# Point mutations in a minibinder against a Brochothrix shape-determination factor

A methionine stands out on a helix that also carries histidines, leucines and a glycine, flanked by loops rich in charged residues. This site belongs to the target, a Brochothrix factor involved in shape determination that has an RNA-binding fold.

Target sequence: METVYQHFRPSERAFIDTATGWVTSAENQYSPYLTPFIDPRQAYILKTLVAQTPDFLLKEAEWAKQHERRRYLIRPDYYEVSEADFELSLLSIRYPSKFSTLTHPHILGALMNVGMKREVFGDILNVDQAWQIVVEKEVSNYVILNLTKIGAINVQLSEVDSSEALSVPNDYEDRFVTVSSMRLDTVIAGVYNISRQKVKTMIESGLVKVNWQQVENATFECSENDMLSVRKHGRILIIDQVGKSKKDKLKLNVKVK

Starting minibinder, 63 residues: MAGEPGFDPDDPDQVREMLDFFEAAFFDRNPGATREELIAAQREASDYLFGPDSVIAEVIAER

The two are predicted to dock like this:
Amino acid sequence: METVYQHFRPSERAFIDTATGWVTSAENQYSPYLTPFIDPRQAYILKTLVAQTPDFLLKEAEWAKQHERRRYLIRPDYYEVSEADFELSLLSIRYPSKFSTLTHPHILGALMNVGMKREVFGDILNVDQAWQIVVEKEVSNYVILNLTKIGAINVQLSEVDSSEALSVPNDYEDRFVTVSSMRLDTVIAGVYNISRQKVKTMIESGLVKVNWQQVENATFECSENDMLSVRKHGRILIIDQVGKSKKDKLKLNVKVK
Amino acid sequence: MAGEPGFDPDDPDQVREMLDFFEAAFFDRNPGATREELIAAQREASDYLFGPDSVIAEVIAER
């Protein structure tokens, strides 16, 4: 318990406690436990907890490995995992695509109106004019029956096989950057090559998130596996520190989109 | 608040677009509803879906 908290931030304790409860439940019953949809930082924490748990392994659905939000199966090592264990449904959106344009906000607004919680659906996938929604199996029929219009556009959702999952291109670009410190303002400034003063203003104005949480403190200390979201610029995933420059600056390996 | 790769809840323009599409669906399902009822429904659904969020709350207040 206390040793686990030493590896993570105090702000993450609530999730660590929740995830510890999931692992404890699986241990006590010596049986698999299926998580809700969780984000990549939460998944990293869970992977750490399971790695410290003898005889237990963690698995995600193979067809959904590239998705940002995933469900995970915490399972004893004897348990043979099947696709059905993840209780996922892949919904395709049929609509008059030659005459209509959909965007993520359109679909989110419609899902919001039919009463869907964020935790019961994962990624909304888009390639060209094709759209799919990943949901928990339990809510699949409800969504199909109730999501029949998006704005003025008549739509028909249907469940499709996971082999038909859209292959969304990975827009992240690998980069090396040199920064003077791991401060939030310094990292953002170095990645986007904009003045540190401008970045500080952006952070203090609430335009930056770290791991999906707004951060207004420009001196926030970033670390490996942090996802930074900078409004109107994009996302930065900090992979690792690969050394120091001759001027004693930090060399970072990042992914940017 | 959970992210969505193609949606930025900190972008007021995307939030307005989402809320506009909510509004269209809301009045289709609730003919004769008032604007006050729409605003209340948007606040409730936003809190349910995303949790409290300052940008979404600000955009709803503008409407």

All structures and binding outcomes here are computed predictions, and none is measured. Each candidate carries one mutation and is compared with the reference, the best design up to that point.

## 1. F21->A

F21->A leaves the binder's predicted hold on the target far tighter. The starting design has no reliable modelled position on the target, whereas A21, in the binder's first helix, rests against target H106. A plausible inference is that the phenyl ring is too bulky here and a methyl group lets the helix settle. This candidate becomes the reference.

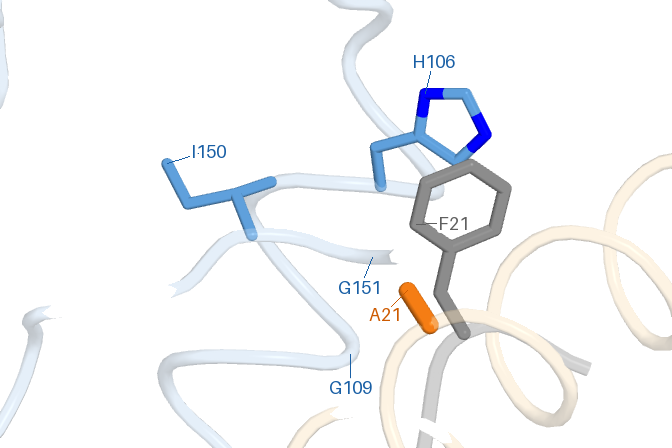
F21->A beside target H106, G109, I150 and G151, with the old side chain gray, the new one orange and target residues blue. Throughout, dashed lines are the polar contacts of just the one model drawn; only those that persist from model to model count as bonds in the text.

## 2. G51->P

G51->P does not appreciably alter the binder's predicted affinity. The loop glycine has no consistent partner, and the more rigid proline only grazes target W212. Binder E4 gains contact and a backbone hydrogen bond with target I124, and binder R29 meets target V114, without evident benefit. G51 stays.

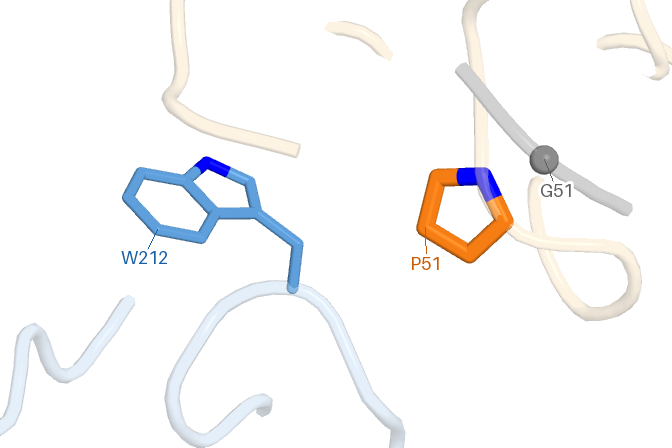
G51->P near target W212, with the old binder laid onto the new pose.

## 3. E4->W

The E4->W candidate is predicted to bind about as well as the reference. Binder E4, in the N-terminal loop, touches target L108 and forms a salt bridge with target R118. Tryptophan keeps both neighbours but trades the salt bridge for contact with target F121 and a hydrogen bond to the backbone of target G122. These changes may offset each other, and E4 is retained.

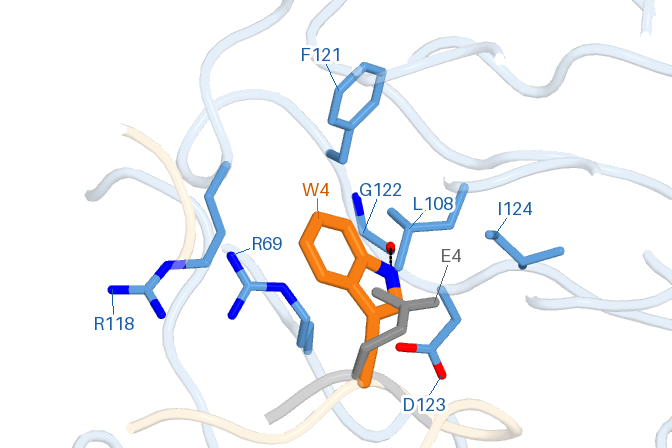
E4->W among target L108, R118, F121 and G122.

## 4. G3->F

With G3->F, the binder is expected to rank alongside the reference. The loop glycine hydrogen-bonds through its backbone to target R118, while phenylalanine instead lies against target W212 and R235. Contacts elsewhere are both gained and lost, so the ring seems to rearrange the interface with no net advantage. The mutation is dropped.

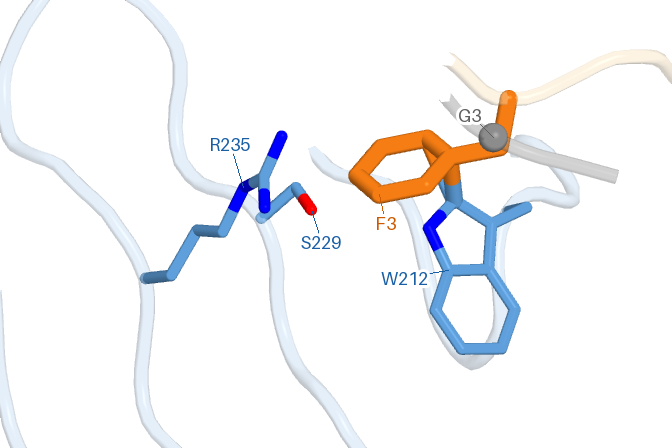
G3->F with target W212, S229 and R235.

## 5. A21->T

The computed verdict on A21->T is detrimental. Alanine contacts only target H106, whereas threonine also reaches target G109, A110 and I150. Further along the first helix, binder A24 and D28 lose target G151 and K149, respectively. The branched side chain may wedge the helix away from the surface even as it touches more of it. A21 stays.

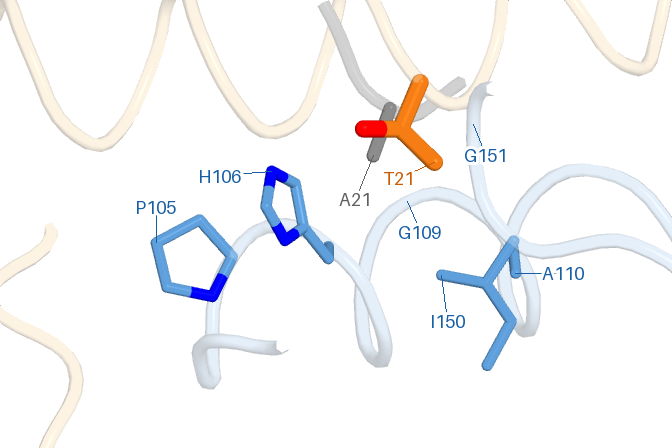
A21->T beside target H106, G109, A110 and I150.

## 6. F7->Y

F7->Y leaves the modelled hold looser than that of the reference. Binder F7, a loop residue, lies on target P105 and L108. Tyrosine keeps these contacts and adds target H104 and a hydrogen bond from its own backbone to target R235. Among other shifts, target M112 loses binder A45 and gains binder F50. The contacts do not explain the decline, although a hydroxyl may be costly to bury on a nonpolar patch. F7 is retained.

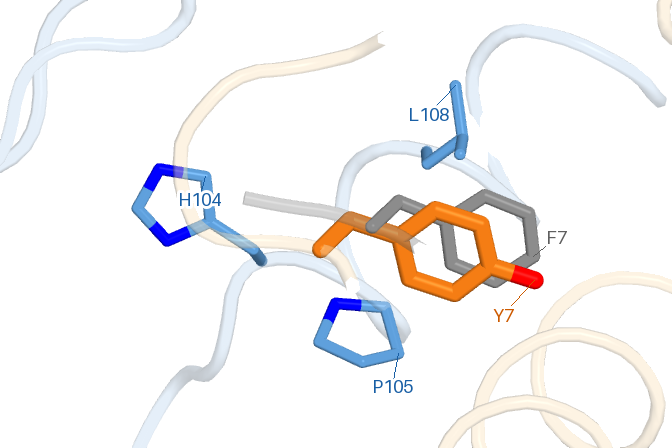
F7->Y with target H104, P105 and L108.

## 7. L49->W

L49->W greatly increases the binder's predicted affinity. Leucine, in the second helix, contacts target M112, K117, R118 and F121. Tryptophan gives up K117, keeps the others, extends to target L108 and L111, and hydrogen-bonds to the backbone of target M116. The indole probably fills this largely hydrophobic recess more completely, and it offers an NH donor that leucine lacks.

Binder F22 and F50 also gain target G109 and M112, respectively, while binder D28 loses its salt bridge to target K149. The reference is now F21->A/L49->W.

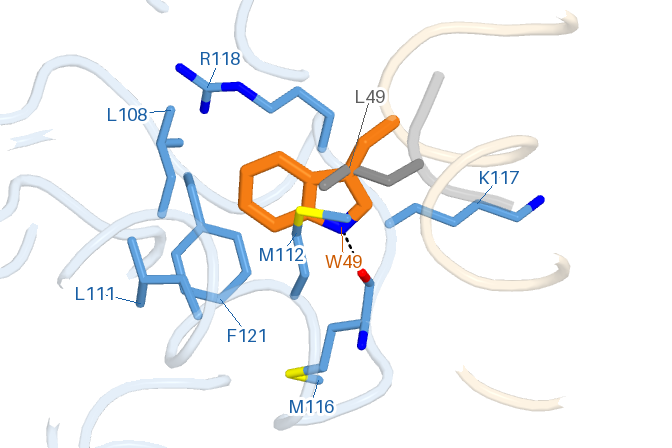
L49->W among target L108, L111, M112, M116, R118 and F121.

## 8. A45->V

The A45->V candidate is expected to bind about the same as the reference. Either side chain at this second-helix position touches target M112. Binder Y48 gains a hydrogen bond to target E119, but binder W49 loses target L111 and its bond to the target M116 backbone. The extra bulk finds no new partner of its own, and A45 stays.

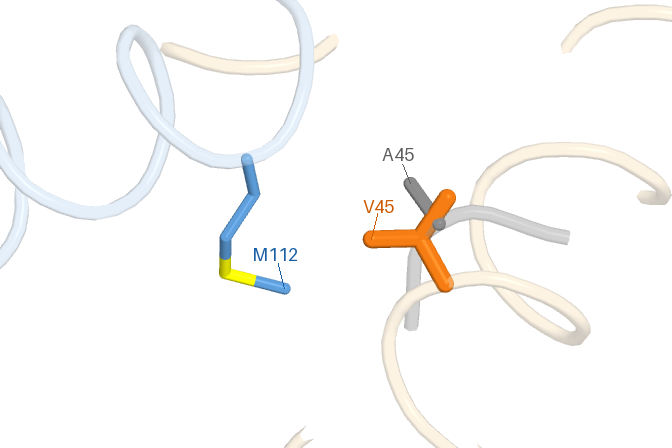
A45->V next to target M112.

## 9. G3->Q

With G3->Q, the binder is predicted to rank level with the reference. Glycine now only brushes target W212 and R235, and glutamine adds equally faint contacts with target E68, R69 and R118. Binder W49 loses its bond to the target M116 backbone without apparent cost. Like phenylalanine before it, glutamine suggests that a side chain here contributes little. G3 is retained.

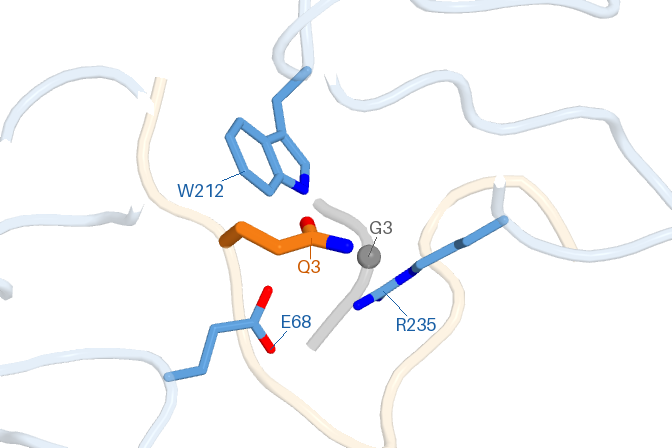
G3->Q near target E68, W212 and R235, with the old binder laid onto the new pose.

## 10. A2->T

The computed effect of A2->T is inconsequential. Alanine skims target W212, and threonine has no persistent contact. This close to the binder's N-terminus, the residue is probably too loosely engaged to matter. The reference stands.

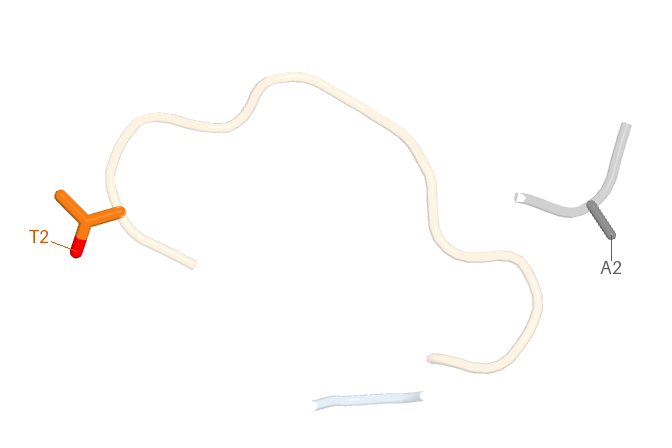
A2->T, with the old binder laid onto the new pose and no target residue close enough to draw.

## 11. A21->E

A21->E loosens the predicted hold relative to the reference. Beyond alanine's contact with target H106, glutamate reaches target G109, A110 and I150 and hydrogen-bonds to the backbone of target G151. However, binder F22 loses target G109, and binder A24 loses target G151. As with threonine, a larger side chain appears to displace its helical neighbours, and confining a charge may add to the cost. A21 stays.

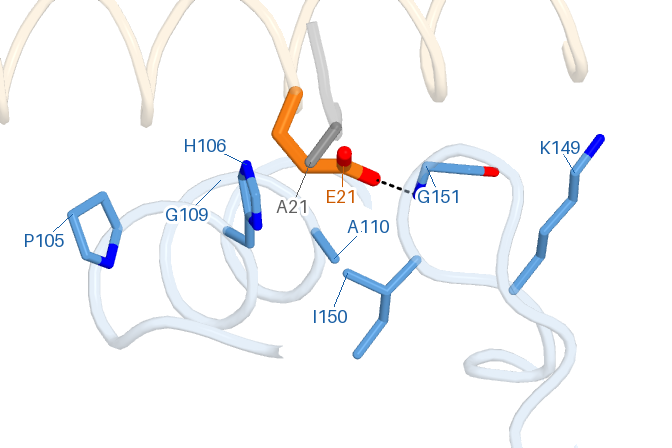
A21->E beside target H106, G109, A110, I150 and G151.

## 12. Y48->E

Y48->E increases the binder's predicted affinity. Tyrosine, in the second helix, makes no lasting contact, whereas glutamate lies along target K117 and hydrogen-bonds to the backbone of target R118. A carboxylate plausibly suits this loop because it can accept a bond from a backbone NH and complement the nearby positive charges.

The gain comes even though binder E4 loses a hydrogen bond to target H104 and binder D10 parts from target R231. The reference becomes F21->A/Y48->E/L49->W.

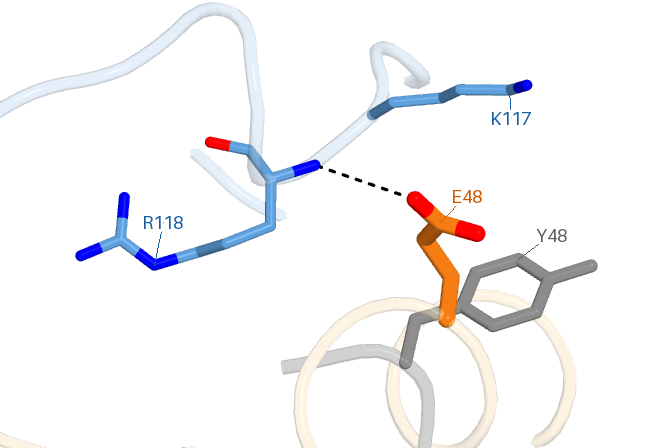
Y48->E with target K117 and R118.

## 13. P5->D

The P5->D candidate is modelled to bind much as the reference does. The loop proline touches target E68 and hydrogen-bonds through its backbone to target H104. Aspartate instead forms salt bridges with target R235 and K257, but sits close to the negative charge of target E68. Repulsion and the lost contacts may cancel the new attraction. P5 is retained.

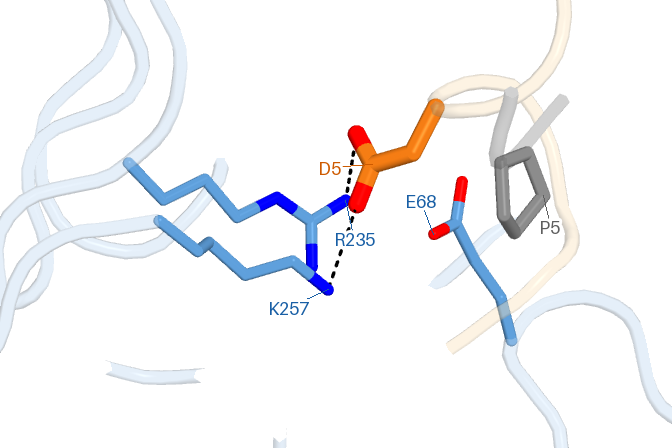
P5->D with target E68, R235 and K257.

## 14. F50->Y

With F50->Y, the binder's predicted rank is on a par with the reference. Both rings, in the second helix, rest on target M112, and the hydroxyl finds no bonding partner on the target. Binder Q14 loses target P105 with little consequence. The shared aromatic ring presumably does the same job in each, and F50 stays.

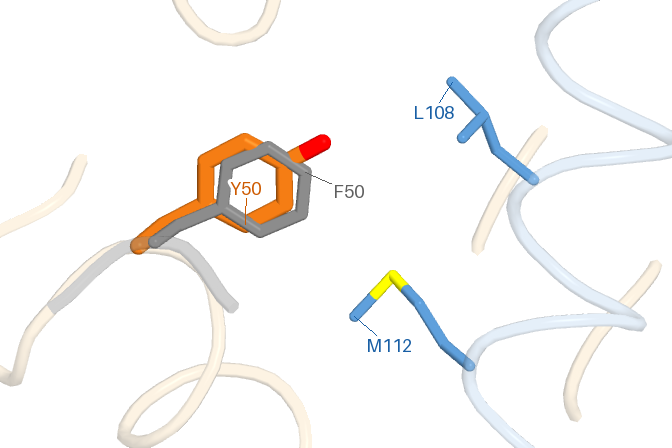
F50->Y near target L108 and M112.

## 15. R29->Q

The computed verdict on R29->Q is neutral. Arginine, in the first helix, hydrogen-bonds to the backbone of target N113 and both touches and bonds to target N146. Glutamine bonds to target N113 and to the backbone of target N146. Keeping the same polar partners may be enough, even without the charge. The mutation is not carried forward.

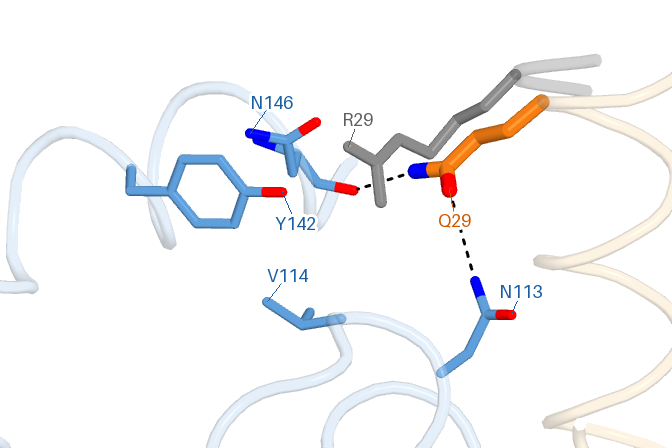
R29->Q among target N113, V114, Y142 and N146.

## 16. A21->N

A21->N leaves the predicted hold far looser than that of the reference. Asparagine keeps alanine's contact with target H106 and adds a hydrogen bond to the backbone of target G151, while the backbone of binder D10 regains a bond to target R231. These contacts do not account for so large a loss. Crowding, perhaps with the cost of burying a polar amide, would fit the other results at this position. A21 stays.

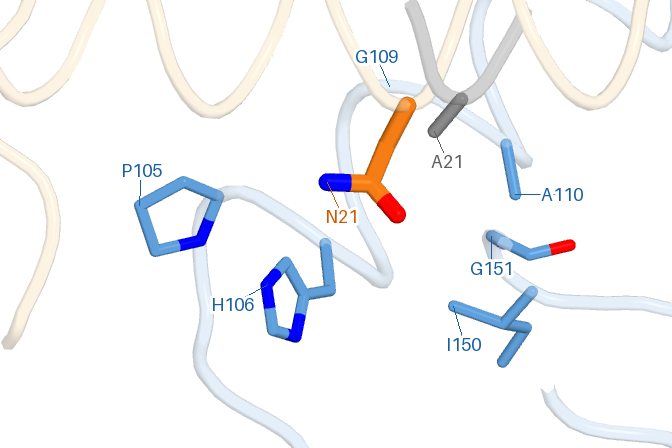
A21->N beside target H106, G109, I150 and G151.

## The resulting design

The best design overall is F21->A/Y48->E/L49->W, from candidate 12. It is predicted to bind far better than the start, and its interface is modelled with confidence.

Final sequence: MAGEPGFDPDDPDQVREMLDAFEAAFFDRNPGATREELIAAQREASDEWFGPDSVIAEVIAER

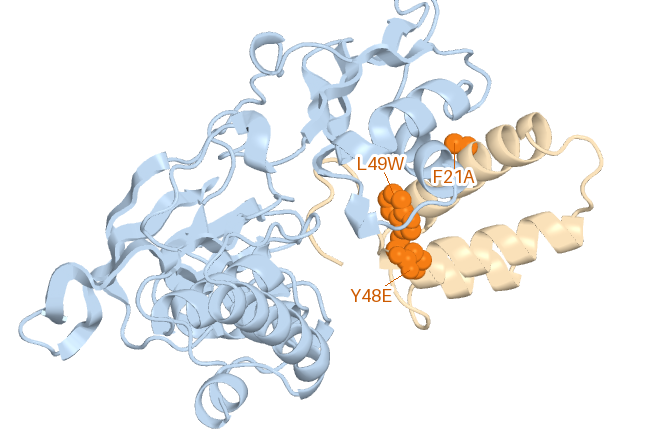
The whole final complex, with the target pale blue, the binder pale orange and the side chains changed by F21->A/Y48->E/L49->W as orange spheres.

## What the target wants from a binder

The predictions favor a close fit around the target helix spanning H104 to V114. Binder position 21, facing target H106, needs a small side chain, and alanine outperforms every alternative tried. Binder position 49 favors tryptophan, which reaches target L108, L111, M112 and F121 and bonds to the target M116 backbone. Next to it, position 48 favors glutamate against the basic target loop at K117 and R118.

In the final model, binder F7, M18, F22, A45 and F50 cover the nonpolar surface formed by target P105, L108, G109 and M112. Binder E17 hydrogen-bonds to target T103 and H106, and binder E4, D8 and D10 pair with target R118, R231 and K209, respectively. Binder D8, D10, E17, M18 and F22 are never mutated, so their importance is inferred from contacts alone.

The substitutions tried at binder positions 2 to 5, 29, 45, 50 and 51 make little predicted difference. The predictions argue against tyrosine at binder position 7 and against anything larger than alanine at position 21, even a side chain that adds contacts or a hydrogen bond.